Mutating a nanobody against a DUF2171 domain-containing protein

The nanobody covered a largely aromatic surface, formed by a helical stretch near the target's C-terminus and a neighbouring patch of strands and loops. The target was a DUF2171 domain-containing protein, or possibly one domain of it, from a Candidatus Aminicenantes bacterium. All structures and outcomes described here were computed, and none was measured.

Target sequence: MNKETLKKGTRIFYGGDMANDEGFGTITSQQTDKFGDFLTIKMDDGREFKSLTPALFSEEYLGHGGTRWVTKEAWEIFRKKTFARFIESAKATK

Starting nanobody sequence: QVQLVETGGGLVQPGGSLRLSCTASGFLGGIIAMTWYRQAPGKQRELVAVIWTADSVPNYTDSVRGRFTISRDNTKNMVYLQMNSLKPEDTAVYYCNVDLDDSWGQGTQVTVSS

The predicted pose of the binder on its target:
């Protein structure tokens, strides 16, 4: 994901892992040096993640077992798509 | 494999209230959403409500909005459905689900009749 999308103030969703809970947060800094781009994220629950690379972010949130870092906008797109699938799965016969 | 157990159904008069509970187990990783569905005799199963684990924001279908409340217990992987102002058309077997799993529980019968 490019650094223009991942600028200071961008809301993000972290999908978590076995050791770390999911949650929403905000990019609080974006630094660029000769070694690349680096992000700092402050989570709404107080956690802080430093020295993250933009390469950790995906354009699309795919749900559990998928990507761990997306924008909040990508998460909202997933929510809308998933809500529609819940409606359709109710109609499926099994 | 996911196991789902619904409880709390019963017979109630119109205008009454019931609280349904669902326990989910047997999943790996985190749950993204928990849902309630219902199926009346001779009808297709329909979505009732969903709650998203990321922010606990609920969504409801129009037929129940304002009368039903979905909630969850983060520590127990439990989801609840508080049903108020019940109507005869709410009569159905109620089912919960998690993350669009193909497994279904036995459901819990809700009957609204005078």
């Amino acid at each position: 994901m490019n650094k223009e999308t991942l600028k200071k103030g961008t809301r993000i969703f972290y999908g978590g892992d076995m050791a770390n809970d999911e949650g929403f947060g905000t990019i609080t800094s974006q630094q660029t040096d000769k070694f690349g781009d680096f992000l700092t994220i402050k989570m709404d629950d107080g956690r802080e993640f430093k020295s993250l690379t933009p390469a950790l972010f995906s354009e699309e949130y795919l749900g559990h077992g998928g990507t761990r870092w997306v924008t909040k906008e990508a998460w909202e797109i997933f929510r809308k798509k998933t809500f529609a699938r819940f409606i359709e799965s109710a109609k499926a016969t099994k | 494999q996911v196991q789902l157990v619904e409880t709390g159904g019963g017979l109630v008069q119109p205008g009454g209230s019931l609280r349904l509970s669902c326990t989910a187990s047997g999943f790996l990783g985190g749950i993204i959403a928990m849902t309630w569905y219902r199926q009346a005799p001779g009808k297709q199963r329909e979505l009732v409500a969903v709650i998203w684990t990321a922010d606990s924001v609920p969504n409801y279908t129009d037929s129940v909005r304002g009368r039903f409340t979905i909630s969850r217990d983060n520590t127990k992987n439990m989801v609840y459905l508080q049903m108020n102002s019940l109507k005869p058309e709410d009569t159905a077997v109620y089912y919960c689900n998690v993350d669009l799993d193909d497994s279904w529980g036995q459901g819990t019968q809700v009957t609204v009749s005078s």

Residues are numbered sequentially along each chain, with no antibody numbering scheme. At the start, the nanobody's CDR2 loop lay across target Phe13, Phe24, Trp75, Arg79 and Phe83, while CDR1, CDR3 and the framework gathered around target Phe86. Each mutant was made from the best design so far and compared with it.

Mutant 1. L28I/A33V/A54M/L100F was predicted to bind far more weakly, and the starting design was retained. Ala33 in CDR1 had rested against target Phe86, Ala54 in CDR2 against target Phe13, Phe24 and Trp75, and Leu100 in CDR3 against target Arg85, Phe86 and Ser89. Leu28 had made no lasting contact. The mutant could not be placed reliably, perhaps because enlarging the contacting side chains crowded the interface.

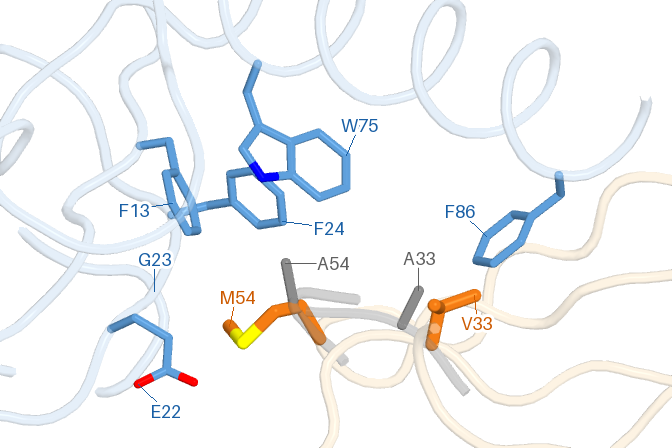
Binder mutations A54M and A33V near target Phe13, Phe24, Trp75 and Phe86, with old side chains gray, new ones orange and target residues blue. These views use one predicted model apiece and draw its polar contacts as dashes; only those that persist from model to model count as bonds in the text.

Mutant 2. With I32K/L100H, predicted affinity rose, and both mutations were carried forward. Ile32 in CDR1 had leaned on target Gly63, His64 and Phe78. Lys32 instead formed a salt bridge with target Glu22 and a hydrogen bond to the backbone of target Gly15, interactions well suited to a long side chain with a positive tip. His100 kept none of the leucine's contacts, so the lysine was the likelier source of the gain.

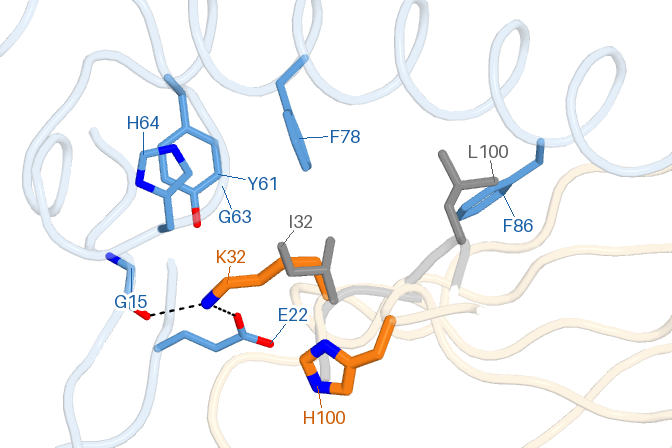
I32K and L100H with target Gly15, Glu22, His64, Phe78 and Phe86.

Mutant 3. A54P/V57W came out ahead in the prediction and became the best design so far. Pro54 gave up alanine's backbone hydrogen bond to target Glu22 but nestled against it and target Phe13, Phe24 and Trp75. Proline's compact ring suits aromatic faces and may also have stiffened CDR2. Trp57 lay against target Arg79, which valine had only grazed. Nearby, binder Asp55 gained a hydrogen bond to target Trp75, while binder Thr53 lost its bond to target Glu22.

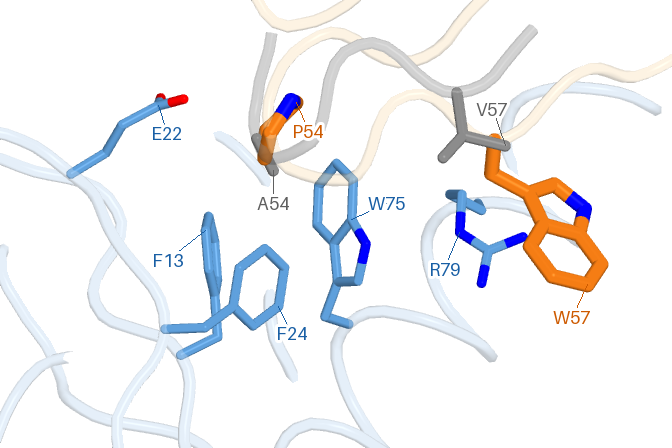
A54P and V57W with target Phe13, Glu22, Phe24, Trp75 and Arg79.

Mutant 4. Predicted affinity fell sharply with W57D/N59I, which was discarded. Despite its opposite charge, Asp57 made a backbone hydrogen bond to target Arg79 and no salt bridge. Ile59 touched target Phe83, as asparagine had. Binder Ser56 picked up contacts with target Trp75 and Arg79, but binder Trp52 lost target Phe83 and Phe86, and binder Asp55 lost target Phe24. CDR2 appeared to have shifted at the expense of its aromatic packing.

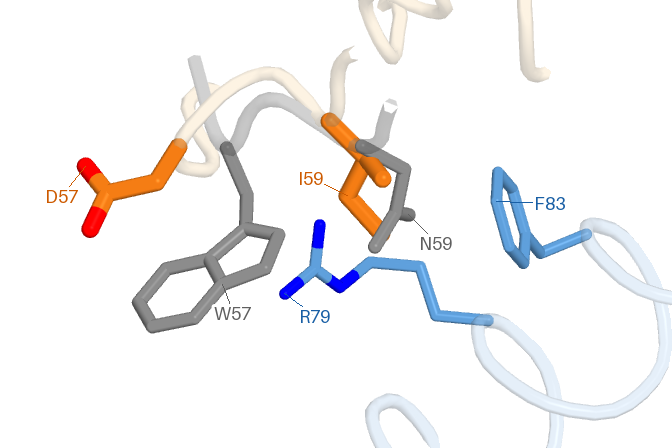
N59I and W57D with target Arg79 and Phe83.

Mutant 5. I31V/K32I/W57V/D99G was predicted to bind more weakly and was set aside. Ile32 settled against target Phe78, giving up lysine's bonds to target Glu22 and Gly15, which plausibly explained the drop. Val57 still reached target Arg79. The mutations at binder positions 31 and 99 removed only glancing contacts, with target Glu22 and Phe86 respectively.

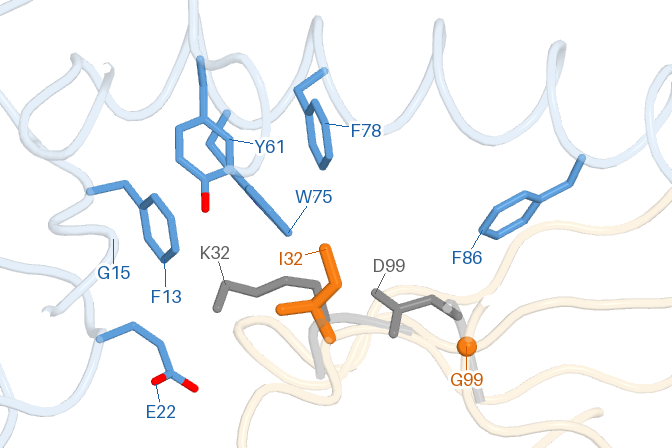
K32I and D99G with target Gly15, Glu22, Phe78 and Phe86.

Mutant 6. For V50S/P54N, predicted affinity was much lower, and neither mutation was kept. Val50 in CDR2 had sat against target Phe83 and Phe86, and Pro54 in the aromatic patch around target Phe24. The model found no dependable binding position for the mutant. Both replacements were polar, and such groups are costly to bury against aromatic rings without hydrogen-bond partners.

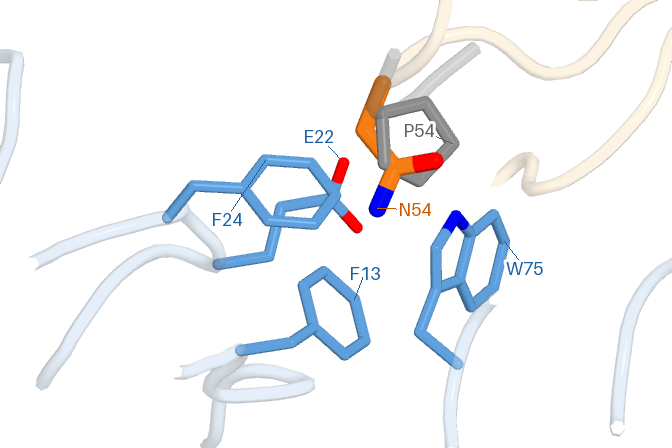
P54N, laid onto the earlier design's pose, with target Phe13, Glu22, Phe24 and Trp75.

Mutant 7. W52Y/T53N came out far behind in the prediction and was dropped. Trp52 in CDR2 had spanned target Trp75, Arg79, Thr82, Phe83 and Phe86, whereas Thr53 had only brushed target Glu22. The mutant's placement was uncertain. Tyrosine, though aromatic, may have been unable to cover the helix as the broader indole ring did, but the mutation at 53 could also have disturbed the loop.

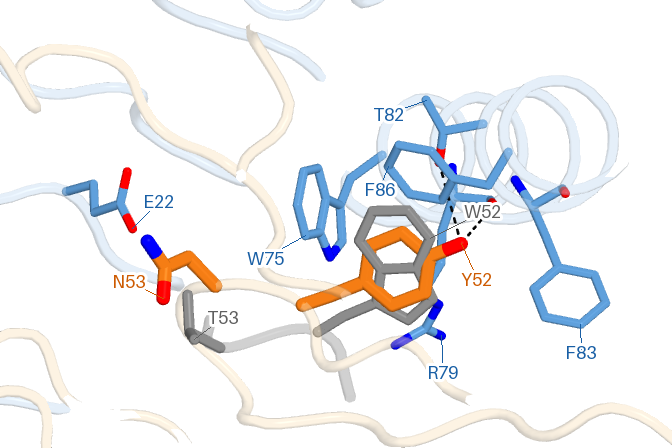
W52Y and T53N with target Glu22, Trp75, Arg79, Phe83 and Phe86.

Mutant 8. G29S/W57V left predicted affinity about the same, so the best design so far stood. Position 29 in CDR1 made no lasting contact as glycine or serine, and Val57 met target Arg79 as tryptophan had. Unless the two mutations offset each other, the large ring at 57 was dispensable, a useful point for reading other mutants containing W57V.

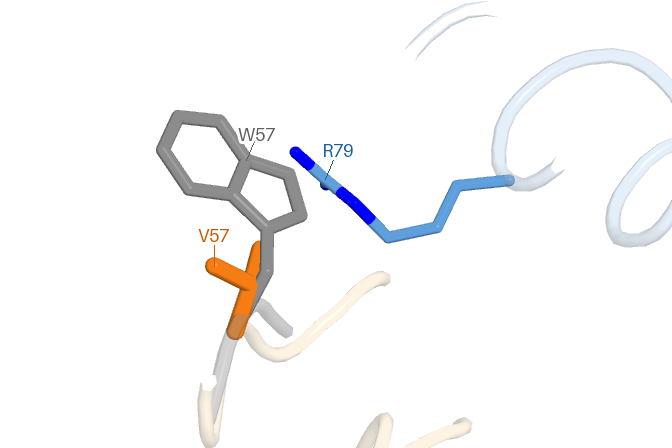
W57V beside target Arg79.

Mutant 9. Predicted affinity dropped steeply for I31V/K32I/W57V/H100L, and it was not kept. Ile32 again lacked the bonds to target Glu22 and Gly15. This time it lay against target His64, which Val31 also grazed. Leu100 touched target Phe86 where histidine had made no stable contact, yet restoring this hydrophobic contact did not rescue the mutant.

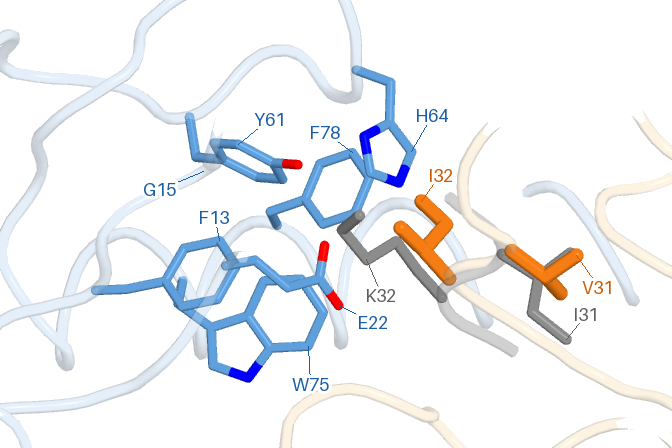
K32I and I31V with target Gly15, Glu22, His64 and Phe78.

Mutant 10. V50L/W57L was predicted to bind much more weakly and was rejected. Leu50 still met target Phe83 and Phe86, but binder Trp52 lost target Phe86 and binder Asp55 no longer lay against target Trp75. Leu57 only skimmed target Arg79. The longer side chain at 50 may have displaced its neighbours, suggesting that fit mattered there as well as hydrophobicity.

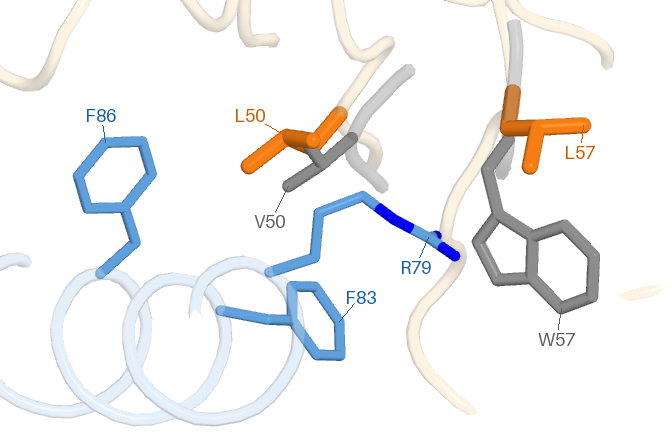
V50L and W57L with target Arg79, Phe83 and Phe86.

Mutant 11. With P54R/D99W, predicted affinity was far lower, and the best design so far was unchanged. Arg54 kept proline's neighbours and added a salt bridge to target Glu22, while Trp99 in CDR3 reached target Phe78, Thr82 and Phe86. However, binder Lys32 lost its hydrogen bond to target Gly15 and its packing against target Glu22, and binder Ala33 lost target Phe86. The bulky newcomers seemed to have gained contacts by displacing CDR1.

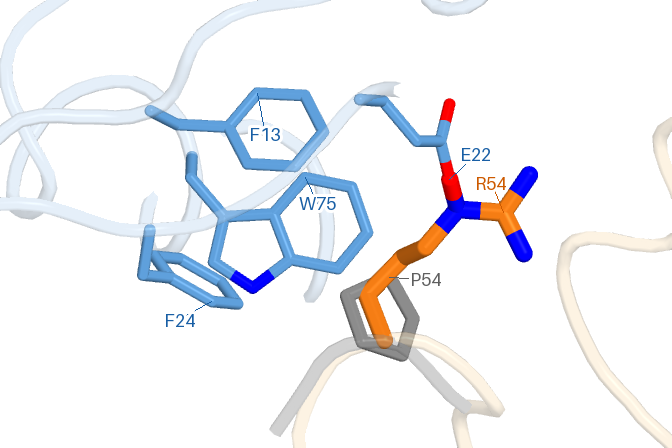
P54R with target Phe13, Glu22, Phe24 and Trp75.

Mutant 12. T53S/D55W/W57V/D99Y fell far behind in the prediction and was discarded. Asp55 had touched target Phe24, hydrogen-bonded to target Trp75 and formed a salt bridge with target Arg79. Tryptophan lacked the charge for that bridge and needed much more room. Thr53 and Asp99 had made only marginal contacts. With no trustworthy complex modelled, the loss of Asp55 was a likely cause but could not be singled out.

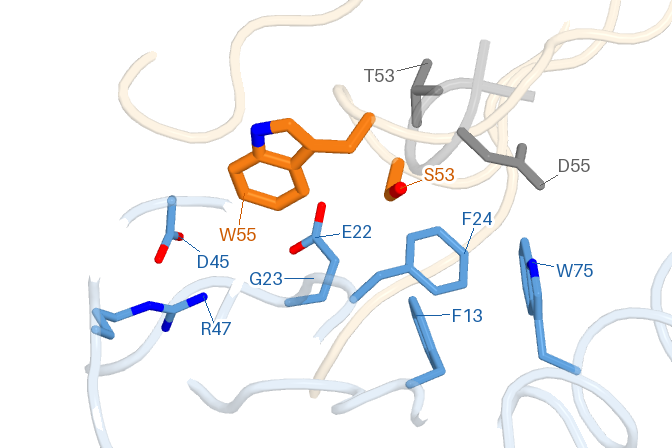
D55W and T53S with target Phe13, Glu22, Phe24 and Trp75.

Mutant 13. Predicted affinity fell a long way with W52D/P54W, which was also left behind. Asp52 put a small charged group where tryptophan had covered the target helix from Trp75 to Phe86. Trp54 brought a large ring to the patch that had held proline. No convincing arrangement emerged, consistent with lost hydrophobic cover at one site, crowding at the other, or both.

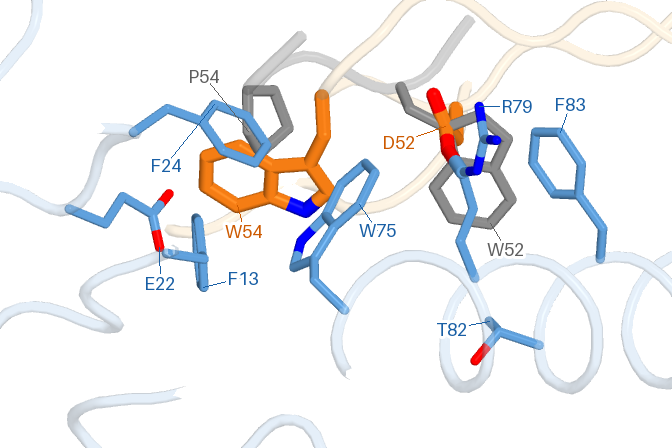
P54W and W52D with target Phe13, Phe24, Trp75, Arg79 and Phe83.

Mutant 14. V50T/D55Y was predicted to bind far more weakly and was not carried forward. Threonine resembled valine in shape but brought a hydroxyl to the site facing target Phe83 and Phe86. Tyrosine removed the charge that had paired with target Arg79. Either could have been responsible, and the model gave no reliable complex from which to judge.

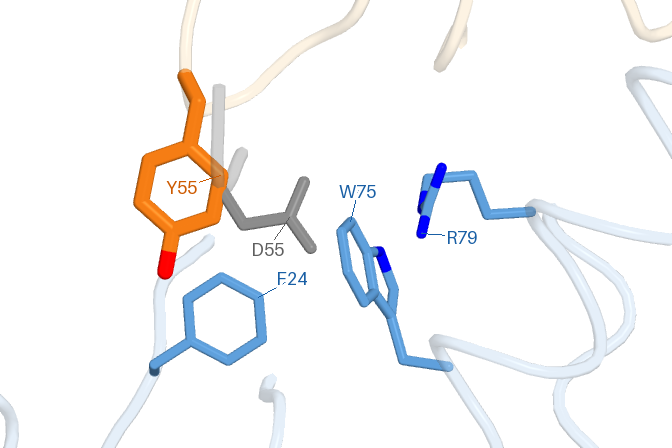
D55Y with target Phe24, Trp75 and Arg79.

Mutant 15. G29S/M34R/D99G/D101S was predicted to bind more tightly and became the best design so far. None of the new residues gripped the target, and Gly99 merely brushed target Phe86, as aspartate had. Binder Lys32, however, traded its packing against target Glu22 for target Phe13 and Tyr61 while keeping its salt bridge. Binder His100 now lay against target Phe86 and Ser89, with hydrogen bonds to the Ser89 backbone and to target Thr93. The gain was probably indirect, perhaps through reshaped loops or a more positive net charge.

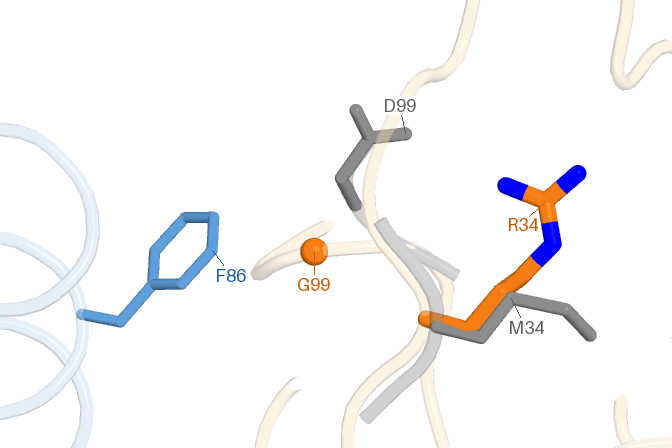
D99G and M34R with target Phe86.

Mutant 16. Predicted affinity was much lower for D55A/W57Y/G99Y/H100Q, so it was dropped. Ala55 kept target Phe24 but lost the bonds to target Trp75 and Arg79. Gln100 made no stable contact, and binder Lys32 lost target Phe13, Tyr61 and its hydrogen bond to Gly15. Tyr57 reached target Trp75 as well as Arg79, Tyr99 met target Phe86, and binder Asn59 bonded to target Arg79, but these gains apparently did not compensate.

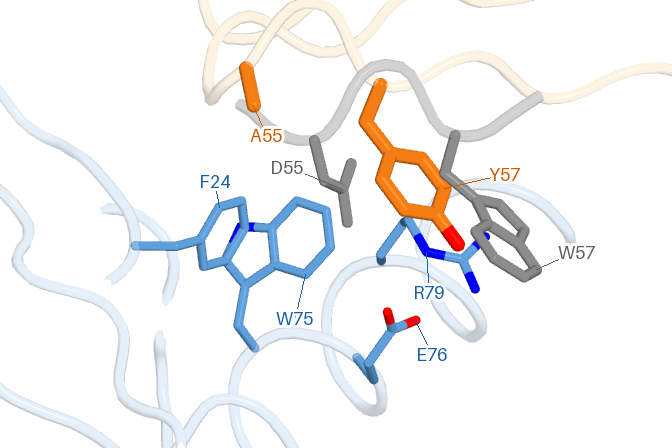
D55A and W57Y with target Phe24, Trp75, Glu76 and Arg79.

Mutant 17. K32I/W57V came out behind in the prediction and was not kept. Ile32 touched target Phe78, abandoning lysine's bonds to target Glu22 and Gly15 and its packing among target Phe13, Tyr61 and Trp75. Val57 stayed against target Arg79. Since W57V had seemed harmless in mutant 8, the loss of lysine was the probable cause.

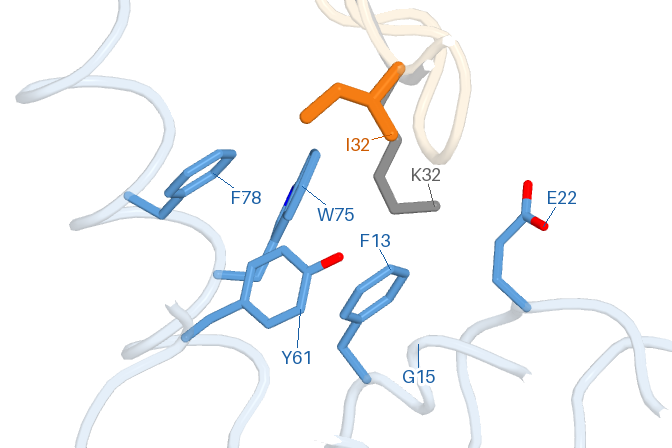
K32I with target Phe13, Gly15, Glu22, Tyr61, Trp75 and Phe78.

Mutant 18. Predicted affinity fell with W57V/H100L, leaving the best design so far in place. Val57 again met target Arg79. Leu100 retained target Phe86 but could not reproduce histidine's hydrogen bonds to target Ser89 and Thr93, and framework Arg45 of the binder also lost target Thr93. This suggested that histidine was useful here because its ring could both pack and hydrogen-bond.

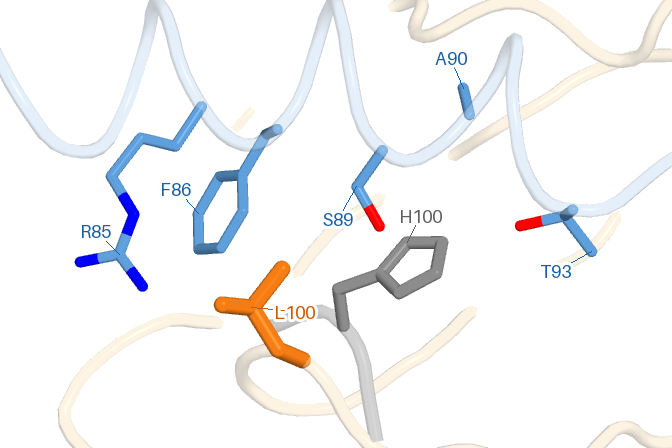
H100L with target Arg85, Phe86, Ser89, Ala90 and Thr93.

The best design overall was mutant 15, carrying G29S/I32K/M34R/A54P/V57W/D99G/L100H/D101S relative to the start. It was predicted to bind far more tightly than the starting nanobody, and its interface was modelled with confidence.

Final nanobody sequence: QVQLVETGGGLVQPGGSLRLSCTASGFLSGIKARTWYRQAPGKQRELVAVIWTPDSWPNYTDSVRGRFTISRDNTKNMVYLQMNSLKPEDTAVYYCNVGHSDSWGQGTQVTVSS

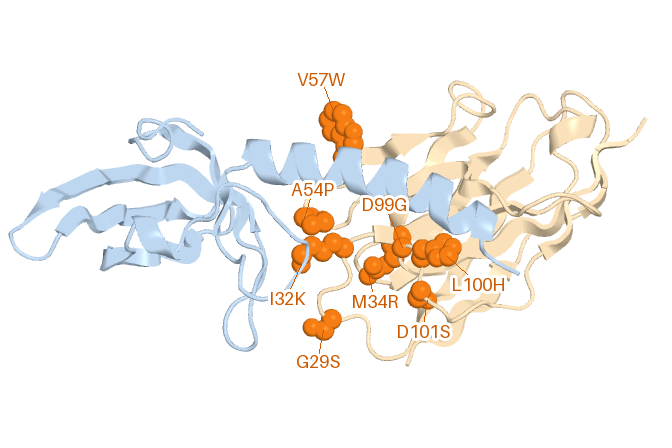
The whole final complex, with the target pale blue, the binder pale orange and side chains that differ from the start as orange spheres.

Against this target, the predictions favored a closely fitted hydrophobic centre. Binder Trp52 and Val50 covered target Phe83 and Phe86, supported by Ala33, Thr35 and Leu47, while compact Pro54 suited target Phe13, Phe24 and Trp75. Around that centre, they favored well-placed polar groups on the binder: lysine at 32 for target Glu22 and the Gly15 backbone, aspartate at 55 for target Arg79 and Trp75, and histidine at 100 for target Ser89 and Thr93. Position 57 appeared to accept either tryptophan or valine against target Arg79.

Because mutations were always tested in combination, individual preferences remain inferences. The predictions argued against polar or longer side chains at binder position 50, replacing Trp52, large or polar residues at 54, removing the charge at 32 or 55, and bulky aromatics at 99. They favored new contacts only where the existing packing and polar bonds largely survived.